# Edits along a helical minibinder's interface with CheY

Target, the bacterial chemotaxis protein CheY: MTRILILDDDYLVRDMLERLMRRARYDVETAEDGAQALRLHRRHPVDLVITGILTPGEKGLGTLAEFRRSDPAVKIIAISGGGRIGPLSGMRAAALSGADRTFAKPVDTALLLAAVEELSAPPRLRSISSFENTPASQGR

Starting design, a 78-residue minibinder: SEEEEEILKKLREILKKESAKDLSKFANALFEQIKEFKKENPDLSPEEIKEKFSFEIKFIDVLFDLTPEVLKEQKENQ

Predicted structure:
């Protein structure tokens, strides 16, 4: 079962994302700050991190970069608040810091679930089985 | 309550026909309502906020239950 760590300092955002992922049958850990998130991951590694980043100031980018530096294999989804600069600046900064996918708030929950499924899926089944009726890992 | 659970059952049957995109929009609208209330009431605890919106949170849970099922149906139609 894919283990997901949700990092956001807003408890409503953490609760909403936790509910979304648990109802999609993922195993979920939550953290309210980067130090807690890094400690949780070090103690019991997760497969995927969903982290909020804030503009202005791009709070959270340091934590994202630290996850990437300390664990090259972990998948990282960043969610940007957008701010008055617009969502593209936050999303670009997150991608440059090592995020595998980026989203702007408000998050499209269906697209987020699709991204989590894609990042969690073994990549080779599609290339081997182009003729087969392959179920769960056919995200788009 | 029992009446709320019956309403949620009926909503689930109606919402099964919606697209994944529309289910996401409904969930976001409910979540934004809660966020705006929290901003207007900074002294309320997380427990007080969650209790006030207990029905809306259950509704969000229904939407999140349905979203994976509808996404599977969308993939089959590609």
């Amino acid at each position: 079962m894919t283990r997901i760590l949700i990092l956001d300092d807003d408890y409503l955002v953490r609760d909403m994302l936790e509910r979304l992922m648990r109802r999609a049958r993922y195993d979920v850990e939550t953290a309210e700050d980067g130090a807690q998130a890094l400690r949780l991951h070090r103690r019991h590694p997760v497969d995927l991190v969903i982290t909020g980043i804030l503009t202005p100031g791009e709070k959270g980018l340091g934590t994202l970069a630290e996850f990437r530096r300390s664990d090259p294999a972990v998948k990282i989804i960043a969610i940007s608040g957008g701010g008055r600069i617009g969502p593209l600046s936050g999303m670009r900064a997150a991608a440059l810091s090592g995020a595998d996918r980026t989203f702007a708030k408000p998050v499209d929950t269906a697209l987020l679930l699709a991204a989590v499924e894609e990042l969690s899926a073994p990549p080779r089944l599609r290339s081997i089985s182009s003729f087969e009726n392959t179920p769960a890992s056919q995200g788009r | 309550s029992e009446e709320e659970e019956e309403i949620l059952k009926k909503l689930r049957e109606i919402l099964k026909k919606e697209s994944a995109k529309d289910l996401s929009k409904f969930a976001n609208a409910l979540f934004e309502q809660i966020k705006e209330f929290k901003k207007e009431n900074p002294d309320l605890s997380p427990e007080e906020i969650k209790e006030k919106f207990s029905f809306e949170i259950k509704f969000i849970d229904v939407l999140f239950d349905l979203t994976p099922e509808v996404l599977k149906e969308q993939k089959e139609n590609q």

The site on CheY is mostly helical. Leu12, Val13, Met16 and Leu20 form a nonpolar strip, bordered by Asp10, Tyr11 and Asp15 at one end and by Arg19, Arg23 and Ala24 farther along. Beside it, the Pro106–Asp108 loop leads into a helix carrying Thr109, Ala110, Leu113 and Glu117. The binder covers this surface with helices 2 and 3.

All structures and binding changes described here come from computation, not experiment. Each variant is compared with the parent, the best design up to that point. Edited positions always belong to the binder.

## Helix 2, the target loop and the nonpolar strip

Changing serine 24 to asparagine is predicted to diminish binding sharply. The serine hydrogen-bonds to CheY's Asp108 and Thr109, including the Thr109 backbone. Asparagine can form similar bonds, but this variant cannot be placed reliably on the target, and the contacts do not explain the loss.

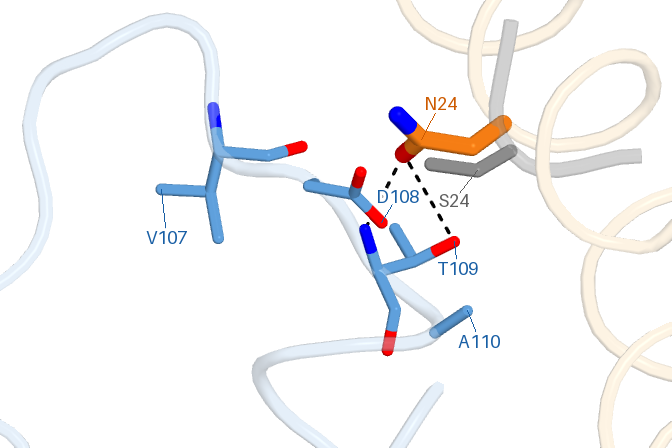
Serine 24 to asparagine beside CheY Val107, Asp108, Thr109 and Ala110, with the old side chain gray, the new one orange and target residues blue. Each close-up shows one of several predicted models, with close polar atoms joined by dashes; the text follows the consensus of the predictions, so the two can differ.

Phenylalanine 31 to histidine is also predicted to diminish binding greatly. The phenyl ring rests on the target's Leu12, Val13 and Met16. A smaller, more polar ring may serve that strip less well in this parent, though the variant's position is too uncertain to tell.

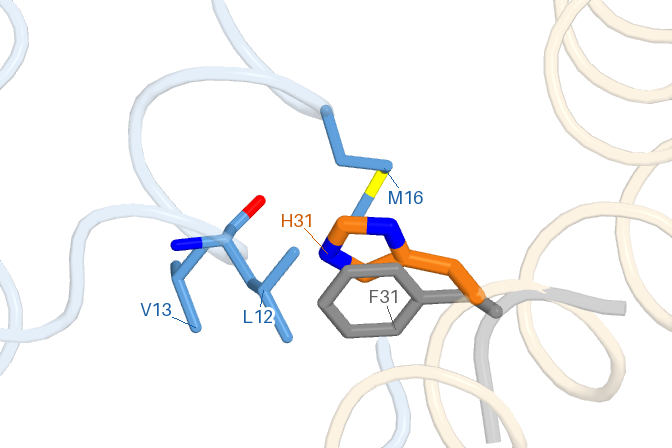
Phenylalanine 31 to histidine, overlaid on the parent's pose, with CheY Leu12, Val13 and Met16.

Together, lysine 38 to tyrosine and phenylalanine 64 to aspartate are predicted to diminish binding severely, leaving no dependable model of the complex. Lys38 forms a salt bridge with CheY's Asp10, while Phe64 lies against its Met16, Arg19, Leu20, Arg23 and Thr109. Losing the charge pair or putting a carboxylate on a largely nonpolar patch could each be costly.

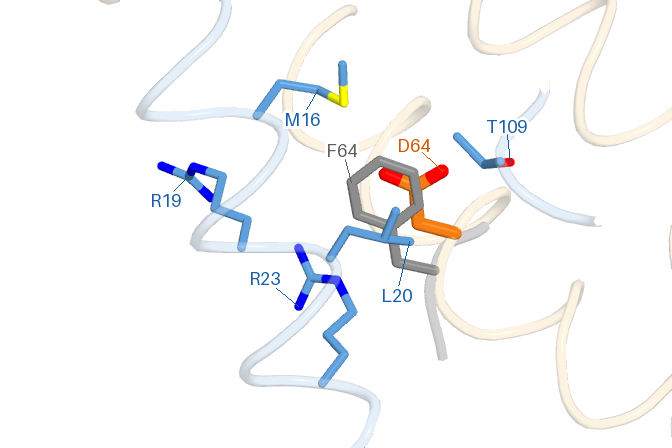
Phenylalanine 64 to aspartate with CheY Met16, Arg19, Leu20, Arg23 and Thr109.

The next variant combines alanine 20 to asparagine with lysine 50 to arginine, and is predicted to diminish binding substantially. Ala20 only grazes the target's Ala110, whereas Lys50 leans on its Tyr11 and pairs with its Asp15. Arginine keeps the charge but changes the shape. With the binding mode unresolved, neither edit can be singled out.

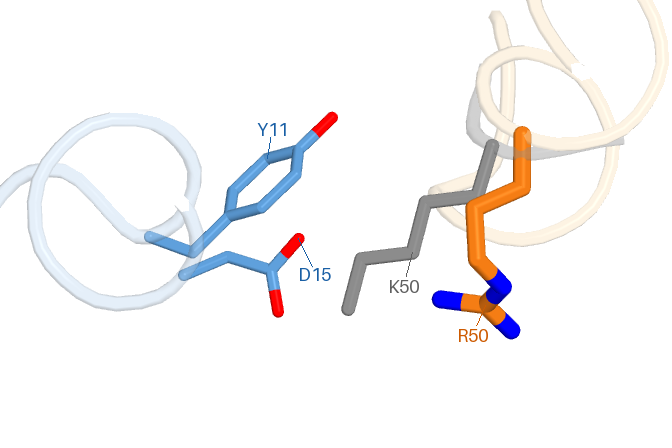
Lysine 50 to arginine, superimposed on the parent's pose, near CheY Tyr11 and Asp15.

Serine 24 to asparagine, phenylalanine 31 to histidine and lysine 35 to glutamine are jointly predicted to diminish binding by a wide margin. The first two edits already fare badly alone in this parent. Replacing Lys35, which just brushes CheY's Leu12, does not restore a credible placement.

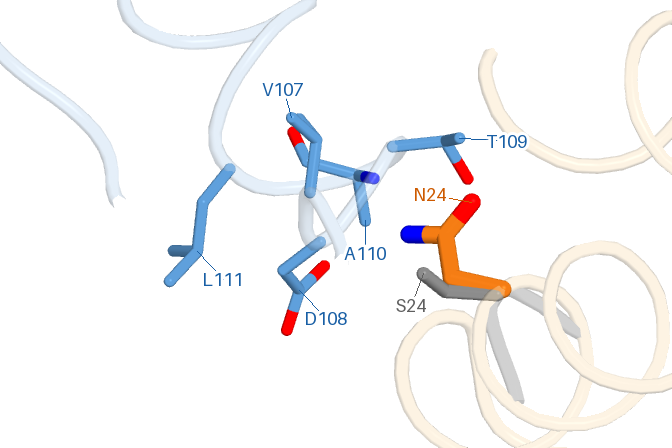
Serine 24 to asparagine, laid over the parent's pose, with CheY Val107 through Leu111.

With serine 24 to threonine, proline 46 to valine and glutamine 78 to phenylalanine, binding is predicted to diminish steeply, and the complex is poorly defined. Threonine keeps the hydroxyl that serves the target's Asp108 and Thr109, but its methyl group might crowd them. Valine replaces a rigid ring resting on the target's Tyr11. Gln78, at the binder's tail, has no lasting contact to lose.

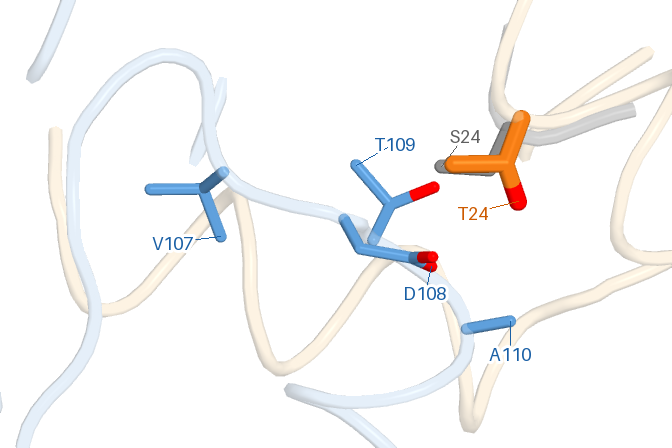
Serine 24 to threonine, overlaid on the parent's pose, beside CheY Val107 through Ala110.

Serine 24 to asparagine, glutamine 33 to arginine and isoleucine 34 to methionine are together predicted to boost binding. Asn24 keeps the side-chain and backbone hydrogen bonds to CheY's Thr109, and now rests against its Asp108 instead of bonding to it. Met34 covers the target's Leu12 as isoleucine did, while position 33 stays clear of the target. Binder Phe64 and Thr67 lose touch with CheY's Thr109 and Ala110, respectively. Since Asn24 alone fares badly, one or both companion edits appear to change its effect, though the contacts do not show how. All three edits pass into the new parent.

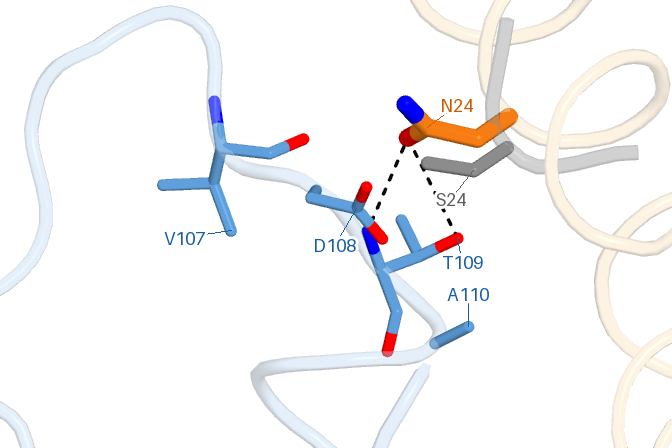
Serine 24 to asparagine with CheY Val107, Asp108, Thr109 and Ala110.

## Helix 3 and the charged borders

Aspartate 65 to glutamine is predicted to diminish binding markedly. The aspartate forms a salt bridge with CheY's Arg23, which a neutral amide cannot reproduce. Although no trustworthy pose is available, this lone edit suggests that the negative charge matters.

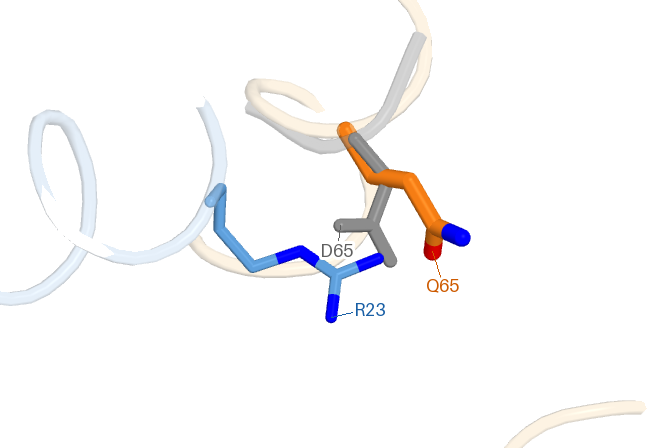
Aspartate 65 to glutamine next to CheY Arg23.

Phenylalanine 31 to glycine, lysine 38 to arginine and leucine 71 to phenylalanine make a variant in which binding is predicted to diminish drastically. Glycine removes the ring covering the target's Leu12, Val13 and Met16, and may loosen helix 2. Arginine retains a charge suited to the target's Asp10, while phenylalanine adds bulk opposite its Ala110. The placement is unreliable, so the cause remains open.

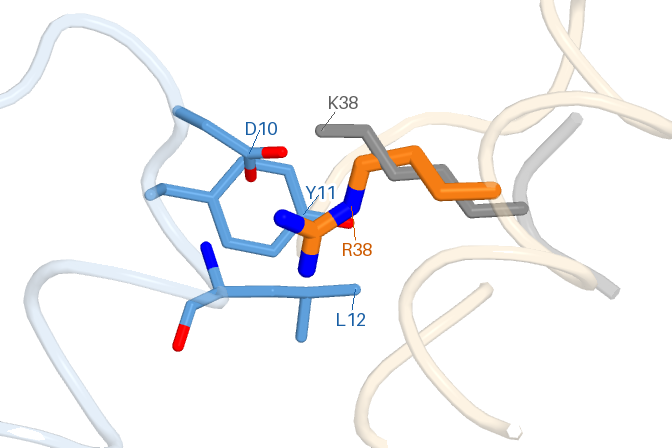
Lysine 38 to arginine, superimposed on the parent's pose, with CheY Asp10, Tyr11 and Leu12.

Combining asparagine 24 to glutamine, isoleucine 49 to glutamate and phenylalanine 64 to isoleucine is predicted to diminish binding heavily, with no clear binding mode. The longer amide may overshoot CheY's Thr109, and isoleucine offers less surface than the ring to its Met16, Arg19, Leu20 and Arg23. Ile49 makes only glancing contact with the target's Tyr11.

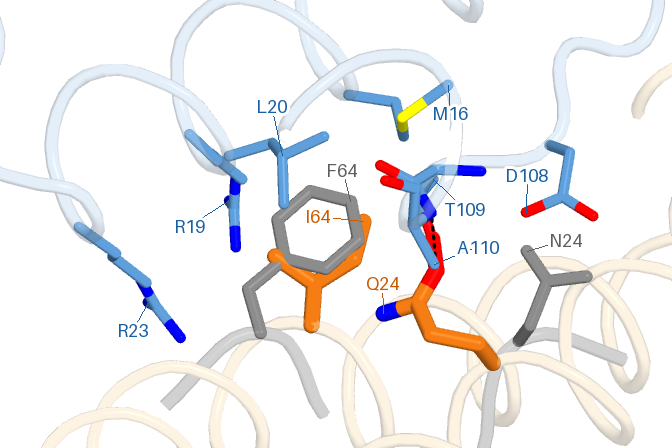
Phenylalanine 64 to isoleucine and asparagine 24 to glutamine, with CheY Met16, Arg19, Leu20, Arg23 and Asp108 through Ala110.

Isoleucine 57 to leucine is predicted to boost binding. Both side chains lie against CheY's Arg19, whose long stem offers nonpolar surface. Elsewhere, binder Met34 reaches the target's Met16, Lys50 sits closer against its Asp15 and Phe64 regains its Thr109. Binder Asn28 gives up a hydrogen bond to the backbone of the target's Val107. Leucine branches farther from the backbone and favors helices, which may let helix 3 settle better. The edit is carried forward.

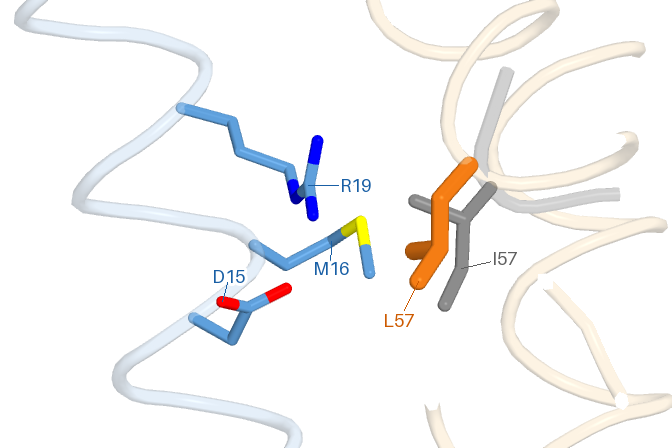
Isoleucine 57 to leucine with CheY Asp15, Met16 and Arg19.

When alanine 20 to serine accompanies lysine 50 to glutamate, binding is predicted to diminish sharply and the binder's position becomes uncertain. Ala20 hardly meets CheY's Ala110. The likelier cause is the charge reversal at position 50, which would turn the salt bridge with the target's Asp15 into a repulsion.

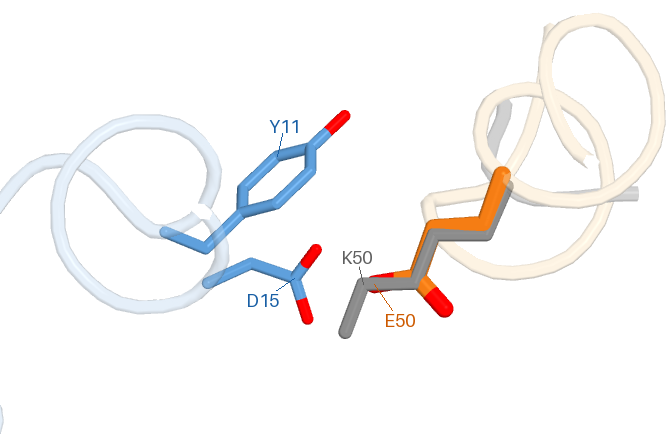
Lysine 50 to glutamate, laid over the parent's pose, near CheY Tyr11 and Asp15.

A variant carrying phenylalanine 31 to methionine, lysine 50 to arginine and phenylalanine 64 to methionine is predicted to diminish binding greatly. Flexible chains replace the rings at both ends of CheY's nonpolar strip, and the partner of its Asp15 changes shape. Flat, rigid side chains may suit the strip better, but no firm pose is available to test that idea.

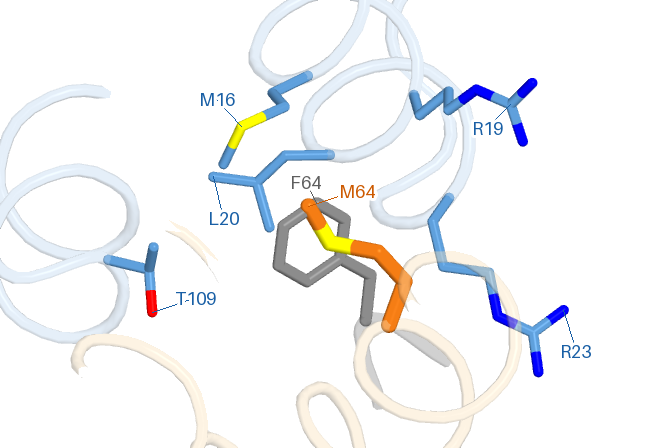
Phenylalanine 64 to methionine with CheY Met16, Arg19, Leu20, Arg23 and Thr109.

Isoleucine 49 to threonine plus aspartate 61 to serine is predicted to diminish binding severely, without a convincing placement. Ile49 only skims the target's Tyr11 and Leu12. Asp61 forms a salt bridge with its Arg19, so the short, uncharged serine is the more plausible source of the loss.

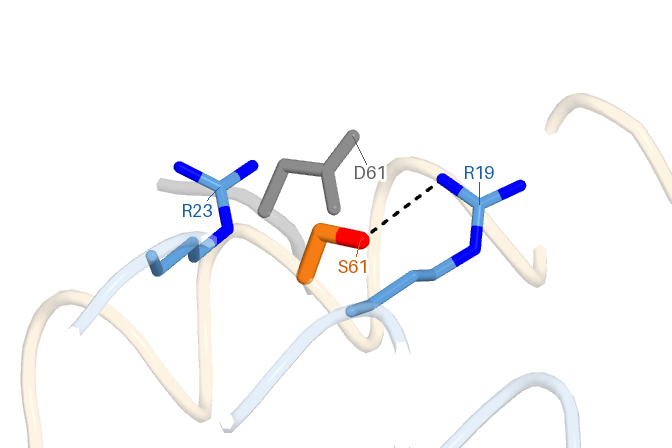
Aspartate 61 to serine beside CheY Arg19 and Arg23.

For lysine 16 to alanine, methionine 34 to lysine and threonine 67 to leucine, binding is predicted to diminish substantially. Binder Lys16, in helix 1, has no stable contact with the target. The other edits put a charge where Met34 meets CheY's Met16 and extra bulk where Thr67 meets its Leu113. Either could upset the fit, and the complex is too ill-defined to separate them.

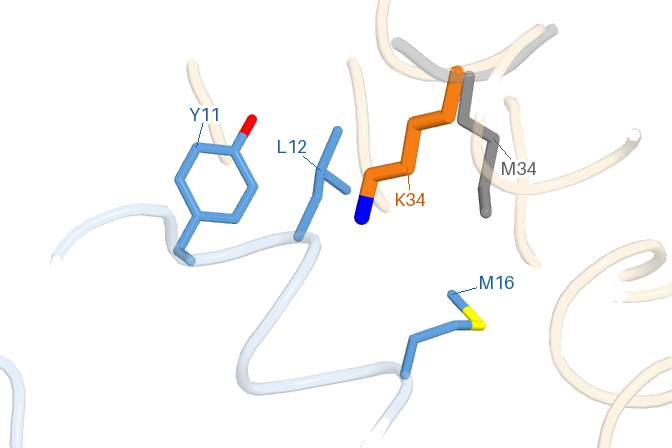
Methionine 34 to lysine, overlaid on the parent's pose, with CheY Tyr11, Leu12 and Met16.

Lysine 38 to methionine, lysine 50 to arginine and aspartate 61 to glutamate are collectively predicted to diminish binding steeply. Methionine cannot form the salt bridge to CheY's Asp10. The other edits keep their charges but lengthen the reach toward its Asp15 and Arg19, possibly misaligning those pairs. The new contacts cannot be established.

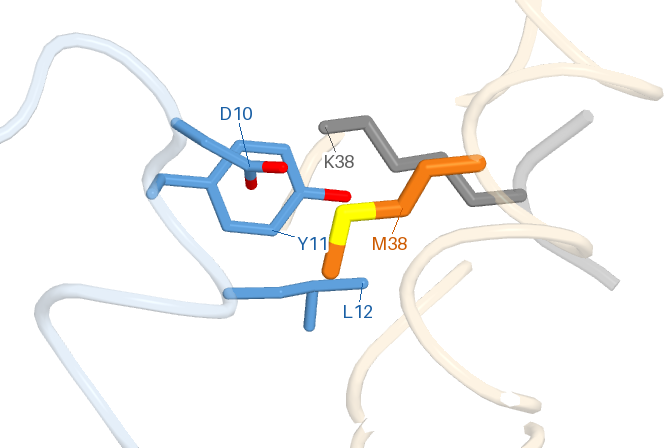
Lysine 38 to methionine, superimposed on the parent's pose, with CheY Asp10, Tyr11 and Leu12.

Pairing proline 46 to serine with aspartate 61 to methionine is predicted to diminish binding markedly, again leaving the pose in doubt. Serine offers less nonpolar surface to the target's Tyr11, and methionine removes the charge facing its Arg19. Each replacement of Asp61 fares badly, though none is tested alone.

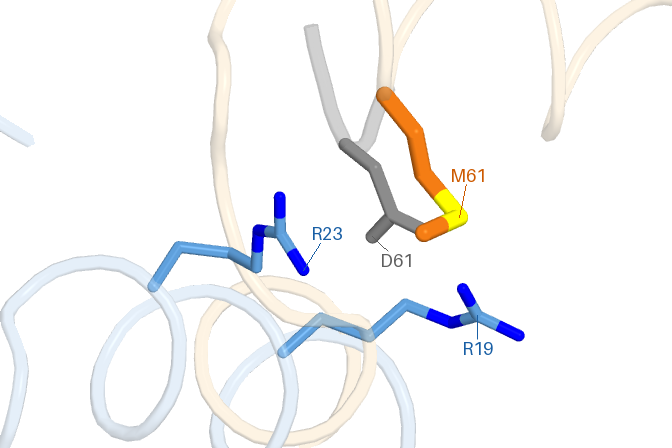
Aspartate 61 to methionine, laid over the parent's pose, near CheY Arg19 and Arg23.

## Around CheY's Asp10, Leu12 and Ala24

Phenylalanine 31 to histidine together with lysine 38 to arginine is predicted to boost binding. His31 keeps a flat ring on CheY's Leu12, Val13 and Met16. Arg38 preserves the salt bridge to its Asp10 and the packing on its Tyr11 and Leu12, while binder Met34 shifts from the target's Met16 back to Leu12. A guanidinium group may engage the carboxylate better, but the largely unchanged contacts do not explain the gain. Both edits appear in earlier unfavorable variants, so their value seems to depend on context. Both join the parent.

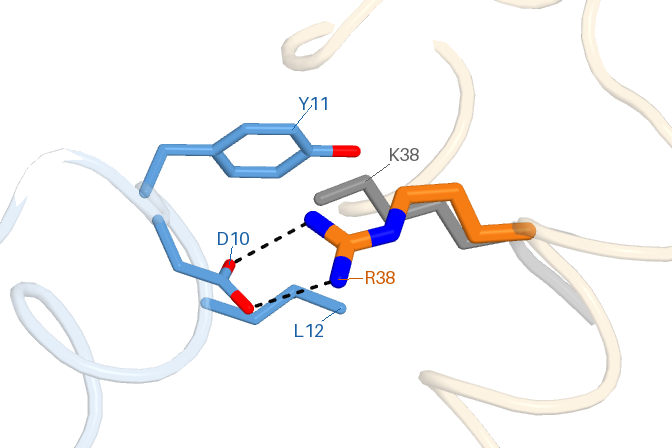
Lysine 38 to arginine with CheY Asp10, Tyr11 and Leu12.

With phenylalanine 26 to isoleucine, lysine 35 to glutamine and proline 68 to isoleucine, the combined change is predicted to boost binding. Position 26 stays off the target. Gln35 hydrogen-bonds to CheY's Asp10 and lies against the Leu12 that lysine only brushed. Ile68 keeps contact with the target's Ala24 and adds its Arg23, and removing a proline may steady helix 3. Binder Phe64 leaves that Arg23, and Thr67 moves from the target's Leu113 to its Ala110. The gain cannot be assigned to one edit, and all three are kept.

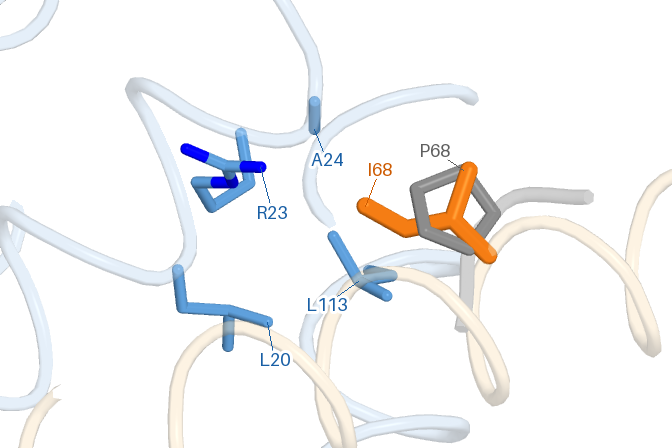
Proline 68 to isoleucine with CheY Leu20, Arg23, Ala24 and Leu113.

## The interface as a whole

This last variant is the best overall. Its interface is modelled with confidence, and it is predicted to bind far better than the starting design.

Final design: SEEEEEILKKLREILKKESAKDLNKIANALHERMQEFRKENPDLSPEEIKEKFSFELKFIDVLFDLTIEVLKEQKENQ

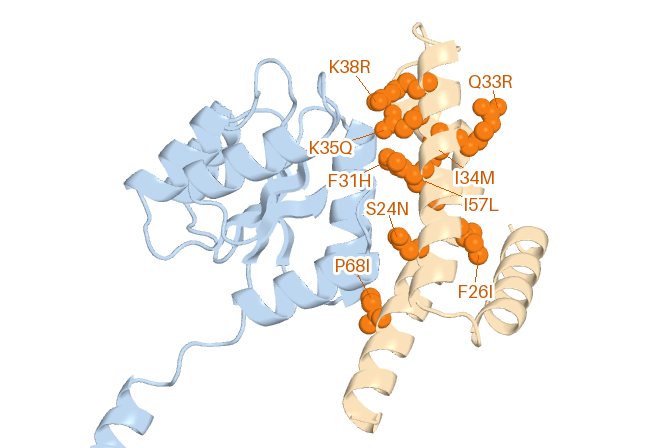
The whole final complex, with CheY pale blue, the binder pale orange and side chains that differ from the start as orange spheres.

The predictions favor a nonpolar center covered by rings, with binder His31 on CheY's Leu12, Val13 and Met16, and Phe64 on its Met16, Arg19, Leu20 and Thr109. Aliphatic side chains fill in around them: Leu57 against the target's Arg19, Ile60 against its Met16, Ile68 against its Arg23 and Ala24, and Leu71 against its Ala110 and Leu113. Binder Pro46 rests on the target's Tyr11.

At the borders, the favored design matches charges. Binder Arg38, Lys50 and Lys75 pair with CheY's Asp10, Asp15 and Glu117, while Asp61 and Asp65 pair with its Arg19 and Arg23. Amides supply hydrogen bonds, from binder Asn24 to the target's Thr109 and from Gln35 to its Asp10.

The predictions disfavor removing or reversing the charges at binder positions 38, 50, 61 and 65, giving up the rings at 31 and 64, and placing a charge at 34. Of these warnings, only the one for position 65 rests on a single edit. Asn24 and His31 are favored only in combination, since each is predicted to diminish binding greatly when introduced alone into the starting design.